User: The target is the immunity protein Imm33 domain-containing protein from Myxococcus.

Target sequence: MRVAVARDIREGVMPVNGLRHAVKQGGVGWFIWPGEGPLCQDTDYFVPVCIEHLDTWCPLALPFLGLPPGWRFLTDGPYVDMWFDQKIYDLPID

Starting minibinder sequence: NKKELIEFYIEIIDYLFEVKNKIIELIKEGELKKEEFIEGAEEVFEILKEIISSGLSKVDDEEVDDELYEELYNALKEFEDKFIKRVKQ

The predicted pose of the binder on its target:
């Protein structure tokens, strides 16, 4: 099981931002990146990370990985926000 | 060192507990469907156990107080009992 993690996530910029797309085939659809900006559209920005290694890449994301497709989160540890985004749910990825 | 790594994992579990309490609230409010979350929550818990086992196996053999190991085990057990099993009900 692999998640897409921003190449610069380990630089420590907060908050950690995440969203889960529905996927048509394979993958889990998670994208995790630093900061409050939108999901970067450049696929080269993200690295596929085995979920078993996420504790070294981004431990703050671990609690949210059970959320279903369409859900998003924002956290810096003490601050935690989770919400459903219909737009993300309606645009599944391959 | 191994003591610091165990303490790190205990902190992760405490953080997971806090987030899962908020998820339970979303389920109670009807914003998140319980059945959509249960399978994902069980997968994360199994993966968490794999993460901890793998991480501890990579650290040099250091003697660590049995009480600290017990604290980690109790945190994992409490998370399983109070959240994973409760959400399934």
């Amino acid at each position: 099981m692999r998640v897409a993690v921003a190449r610069d996530i380990r630089e420590g910029v907060m908050p950690v931002n995440g969203l889960r797309h529905a996927v048509k085939q394979g993958g889990v659809g998670w994208f995790i990146w630093p900061g409050e900006g939108p999901l970067c559209q450049d696929t080269d920005y993200f690295v596929p990370v085995c979920i078993e290694h996420l504790d070294t890449w981004c431990p703050l994301a671990l609690p949210f990985l059970g959320l279903p497709p369409g859900w998003r989160f924002l956290t810096d540890g003490p601050y935690v926000d989770m919400w459903f985004d219909q737009k993300i749910y309606d645009l599944p990825i391959d | 060192n191994k003591k610091e790594l165990i303490e790190f994992y205990i902190e992760i579990i405490d953080y997971l507990f806090e987030v899962k309490n908020k998820i339970i609230e979303l389920i109670k409010e009807g914003e998140l469907k319980k059945e959509e979350f249960i399978e994902g929550a069980e997968e994360v818990f199994e993966i968490l156990k794999e993460i901890i086992s793998s991480g501890l196996s990579k650290v040099d053999d250091e003697e660590v107080d049995d009480e600290l190991y017990e604290e980690l085990y109790n945190a994992l057990k409490e998370f399983e009992d109070k959240f994973i099993k409760r959400v399934k009900q």

Advisor: All structures and changes in binding described here are computed predictions, not measurements.

User: What does E36→Q + G40→H + I51→Q do to the binder?

Advisor: It brings a large predicted loss. In the parent, these positions on the binder's second helix meet target P68, graze G66, and rest against E52 and D55, respectively. The variant has no reliable placement on the target. Histidine may crowd a spot where glycine fits, but any of the mutations could be responsible.

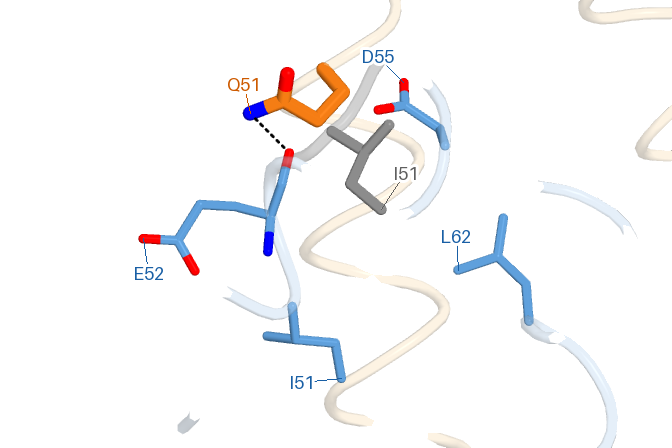
Binder mutation I51→Q, with the old side chain gray, the new one orange, and target I51, E52, D55 and L62 blue. Only one of the repeated predictions is pictured each time, with dashes for its possible hydrogen bonds; the discussion ignores those that don't recur across predictions.

User: And I12→V + G40→S + E43→F?

Advisor: The modelled interface deteriorates. Serine meets target G66 and phenylalanine reaches target M1 and I51, but the shorter valine gives up target P59 and only brushes L62. Binder F37 also leaves target G66 and L67. The new contacts apparently fail to make up for the lost ones.

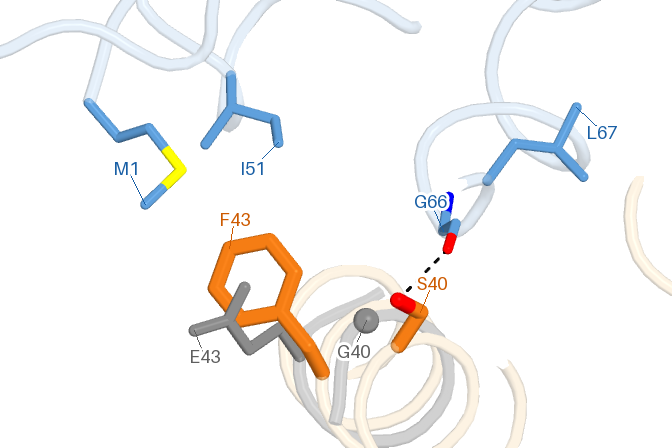
E43→F and G40→S beside target M1, I51, G66 and L67.

User: What about Y15→W + L32→M?

Advisor: This is a predicted gain, and the variant becomes the parent. On the first helix, tyrosine lay against target L60, P63 and G77 and hydrogen-bonded to T75. Tryptophan hydrogen-bonds to the L60 backbone instead and extends to F64 and V80. In the binder's loop, methionine keeps target W71 but loses P68. The broader ring plausibly suits this greasy patch, though the mutations are not tested separately.

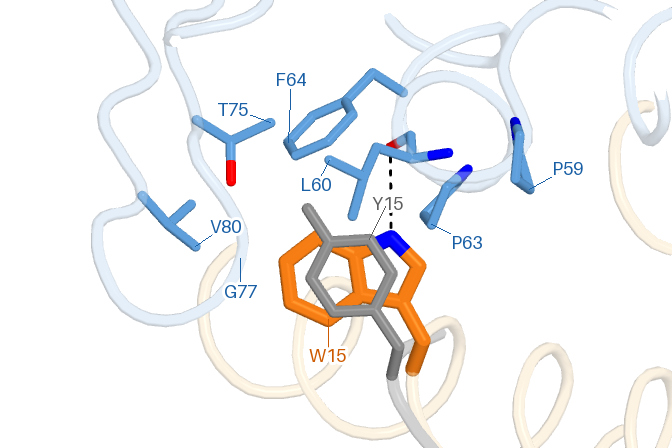
Y15→W among target L60, P63, F64, T75, G77 and V80.

User: What happens with V19→M?

Advisor: The modelled interface deteriorates sharply. Valine, a helical turn from binder W15, sits against target P63, F64 and M82. With methionine, no dependable binding arrangement emerges. Both are hydrophobic, so the likely problem is a longer side chain in a snug space.

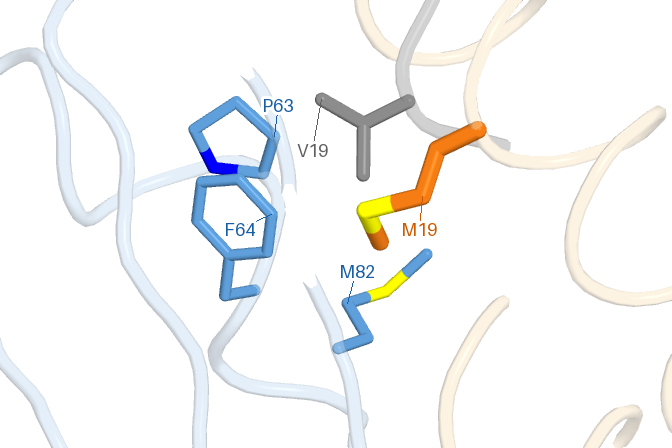
V19→M near target P63, F64 and M82.

User: How does W15→M + E31→M fare?

Advisor: It gives a predicted loss. Methionine at 15 still touches target L60, P63, F64 and T75, but gives up G77, V80 and the backbone hydrogen bond. Loop position 31 only skims target W71 either way, which makes the missing ring the likelier cause.

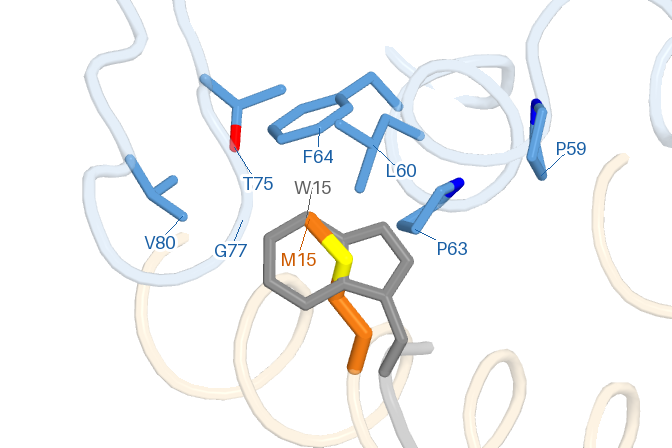
W15→M with target L60, P63, F64, T75, G77 and V80.

User: And E36→R alone?

Advisor: The predicted loss is large. Glutamate and arginine both lie against target P68, so the contacts don't explain it. The positive charge or the extra length may be unwelcome here.

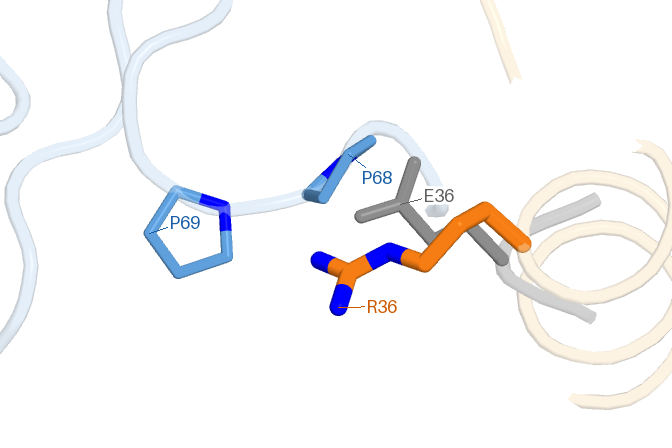
E36→R beside target P68 and P69.

User: What comes of W15→Y + E31→K + K58→E?

Advisor: The modelled interface deteriorates. Tyrosine trades the hydrogen bond to target L60 for one to T75 and loses V80. Position 31 still just grazes target W71, while 58 loses its faint touch on target H53. The smaller ring or either charge reversal could contribute.

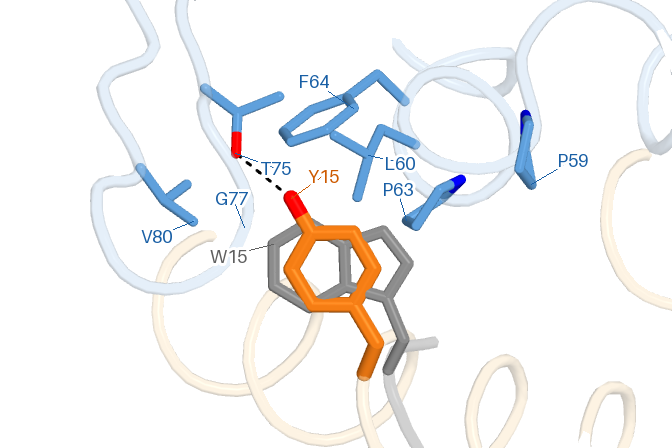
W15→Y near target L60, P63, F64, T75 and V80.

User: What about K20→R + I51→E?

Advisor: A predicted loss follows. Binder I51 rested against target E52, D55 and L62. Glutamate keeps E52 but brings a negative charge close to D55, suggesting repulsion. Arginine at 20 loses lysine's marginal contact with target P63.

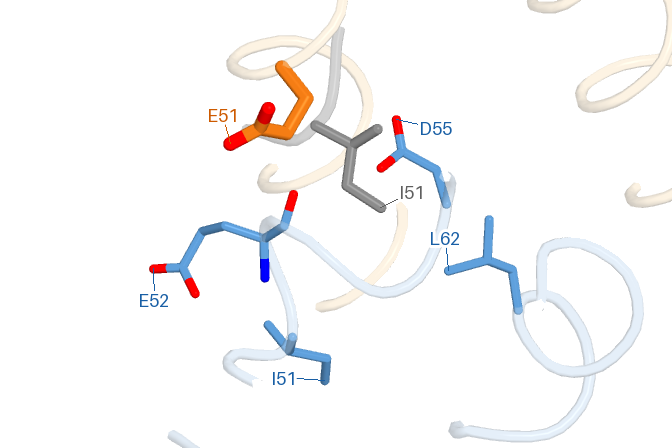
Binder I51→E facing target E52, D55 and L62.

User: And I12→K + I47→G?

Advisor: The modelled interface deteriorates severely, leaving no trustworthy placement. Binder I12 touched target L62, and binder I47 touched target I51 and L65. Putting a charge at one hydrophobic contact and removing the side chain at another probably undermines the packing, and glycine may also loosen the second helix.

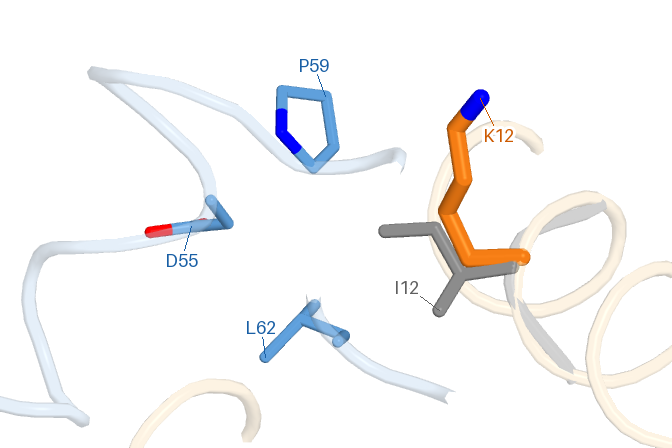
I12→K near target D55, P59 and L62.

User: How about W15→Y + E50→L + I51→V?

Advisor: The prediction is essentially unchanged, so the parent stays. Tyrosine keeps most of tryptophan's contacts and hydrogen-bonds to target T75 and the G77 backbone. Leucine removes a negative charge beside target E52, while valine keeps E52 and D55 but loses L62. The effects may be small or may cancel.

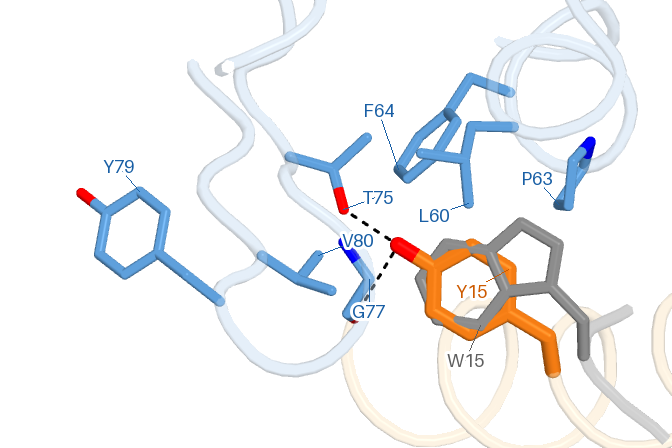
W15→Y among target L60, P63, F64, T75, G77 and V80.

User: What does L16→S do?

Advisor: It yields a large predicted gain and is carried into the parent. Serine touches target P63, as leucine did. Binder M32 picks up target P68 while binder E36 loses it, and binder V19 and L26 leave target M82. These shifts don't explain the gain. Possibly the smaller side chain lets the first helix settle more comfortably over the target's proline.

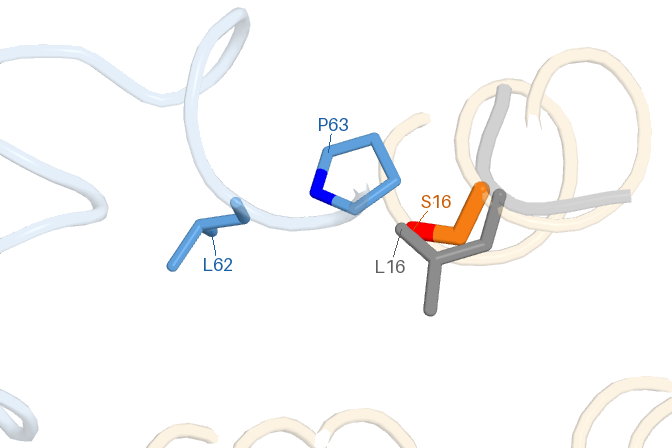
L16→S beside target L62 and P63.

User: And K20→W + I27→A + Y69→L?

Advisor: The modelled interface improves, making this the new parent. Lysine only grazed target P63 and G66, whereas tryptophan lies against G66 and donates a hydrogen bond to the P63 backbone. A flat ring can approach closely where glycine offers no side chain. Binder L26 and E36 also regain target M82 and P68, respectively. Positions 27 and 69 make no lasting target contact, so W20 is the likeliest contributor, though it is not isolated.

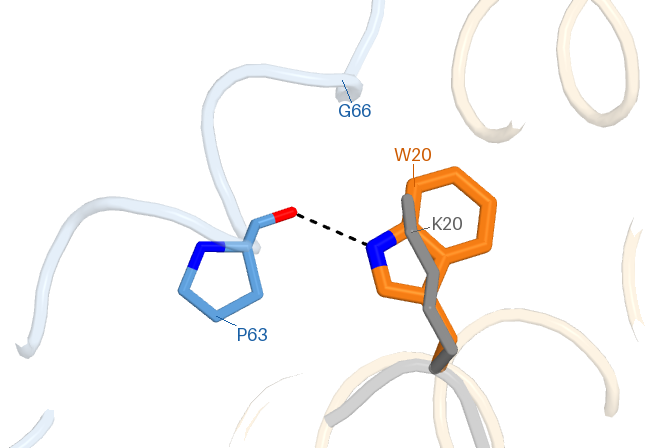
K20→W next to target P63 and G66.

User: What about F8→K + W15→Y + E50→S?

Advisor: The modelled interface holds level, and the parent is retained. Lysine gives up phenylalanine's contact with target P59. Tyrosine loses target V80 and hydrogen-bonds to T75 in place of L60. Serine replaces a like-charge pairing with a hydrogen bond to target E52, which may offset losses elsewhere.

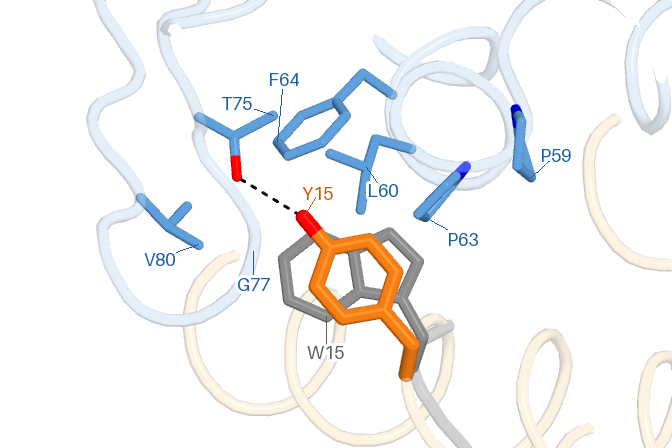
W15→Y with target L60, P63, F64, T75 and V80.

User: And I47→L?

Advisor: There is no real predicted change, so it is not kept. Leucine preserves the contacts with target I51 and L65 and adds L62. This spot seems to accept either shape of medium-sized hydrophobic side chain.

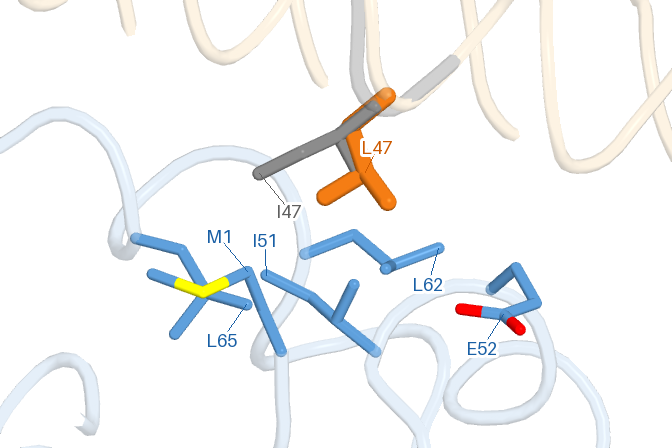
I47→L near target I51, L62 and L65.

User: What happens with I12→F + K22→L + L26→T?

Advisor: The result is a large predicted loss. Phenylalanine keeps target P59 and L62 and reaches D55, position 22 stays against target V80, and threonine keeps target W71 but loses M82. Binder W20 shifts off target G66, and the salt bridge from binder E43 to target R20 disappears. A bulky ring at 12 may displace the binder, or threonine may be too small and polar for its patch.

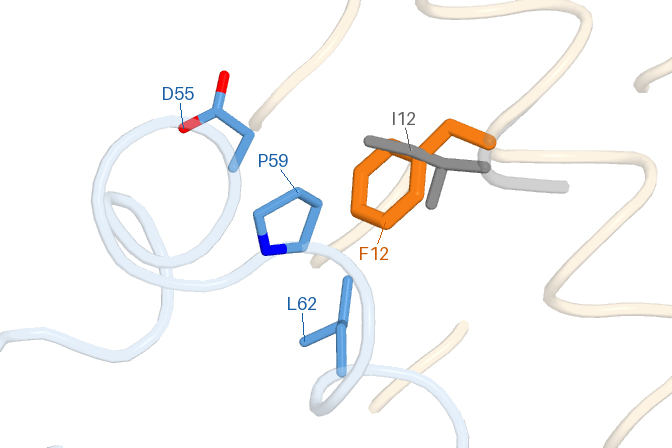
I12→F beside target D55, P59 and L62.

User: How does F8→M + I12→P + L26→E do?

Advisor: The modelled interface deteriorates drastically, with no credible arrangement of the complex. In the parent, binder F8 and I12 cover target P59, I12 also meets target L62, and binder L26 meets target W71 and M82. Proline tends to break a helix, and glutamate suits hydrophobic neighbours poorly, so either could be the cause.

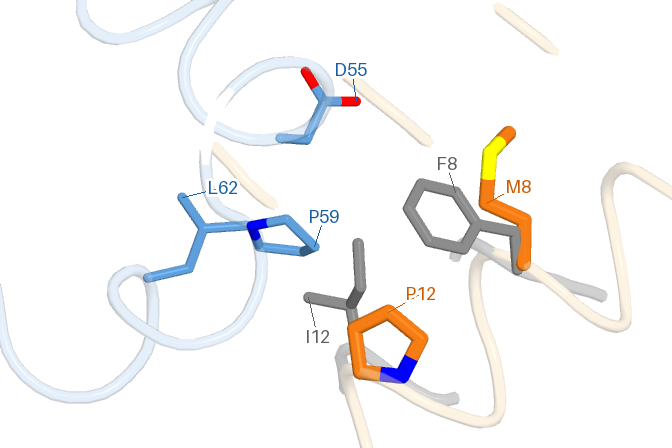
I12→P and F8→M near target D55, P59 and L62.

User: What about I12→L?

Advisor: The prediction stays about even, and the parent stands. Leucine holds the same target residues, P59 and L62, while binder I47 and L48 also reach target L62. Similar size and chemistry probably make the swap neutral.

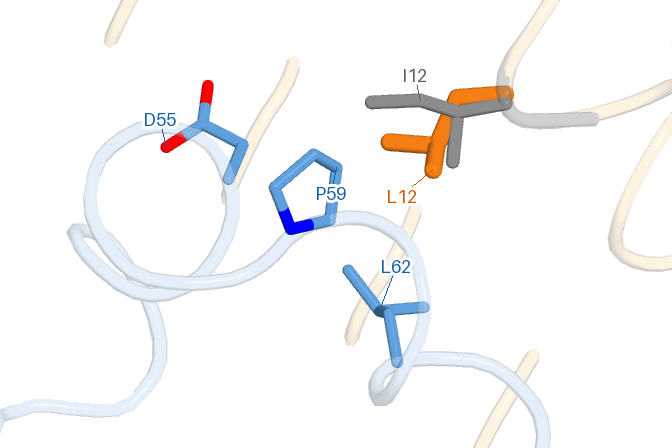
I12→L with target D55, P59 and L62.

User: And I12→L + L26→I + E36→L?

Advisor: Neither a gain nor a loss is predicted, and the parent remains. Position 12 keeps target P59 and L62, 26 keeps W71 and M82, and 36 keeps P68. Leucine's acceptance at 36 suggests that a negative charge is not essential there.

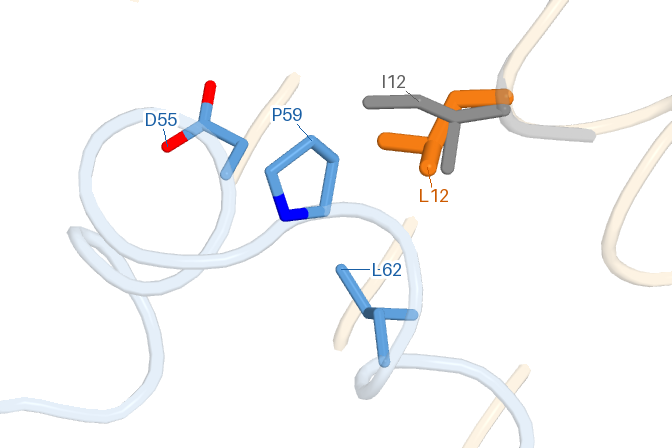
I12→L facing target D55, P59 and L62.

User: Which design comes out best?

Advisor: The one carrying Y15→W + L16→S + K20→W + I27→A + L32→M + Y69→L. It shows a large predicted gain over the start, and its interface is modelled with confidence.

Final sequence: NKKELIEFYIEIIDWSFEVWNKIIELAKEGEMKKEEFIEGAEEVFEILKEIISSGLSKVDDEEVDDELLEELYNALKEFEDKFIKRVKQ

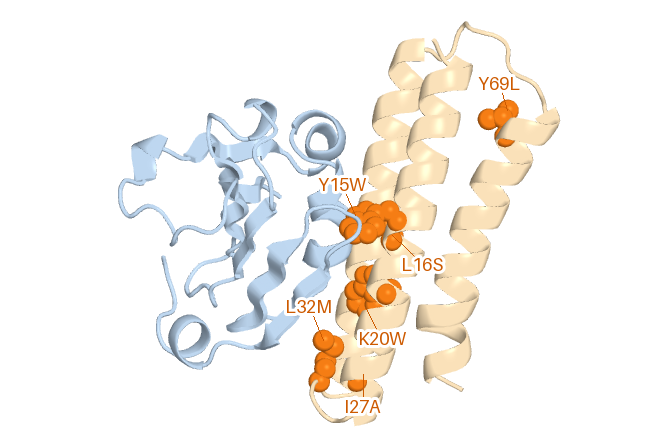
The final complex, with the target pale blue, the binder pale orange, and side chains that differ from the start as orange spheres.

User: What does this target want from a binder?

Advisor: The predictions favor close, mostly hydrophobic coverage of the target from P59 to P68, extending to W71, V80 and M82. The binder's first helix carries much of this. Position 15 suits an aromatic ring that can hydrogen-bond: tryptophan, although tyrosine keeps pace in some combinations. Around target P63, smaller side chains do better at binder 16 and 19, with serine at 16 the clearest single gain and valine preferred over methionine at 19. Tryptophan at 20 appears to suit target G66 and the P63 backbone.

Binder positions 12, 26 and 47 accept isoleucine or leucine. Binder 51 seems best kept hydrophobic, and binder Y9 and E43 supply polar links to target D55 and R20, respectively.

The predictions argue most directly against methionine at binder 19 and arginine at 36. With less certainty, since these mutations come in combination, they also disfavor a negative charge near target D55, charge, proline or a bulky ring at binder 12, polar side chains at 26, and glycine at 47.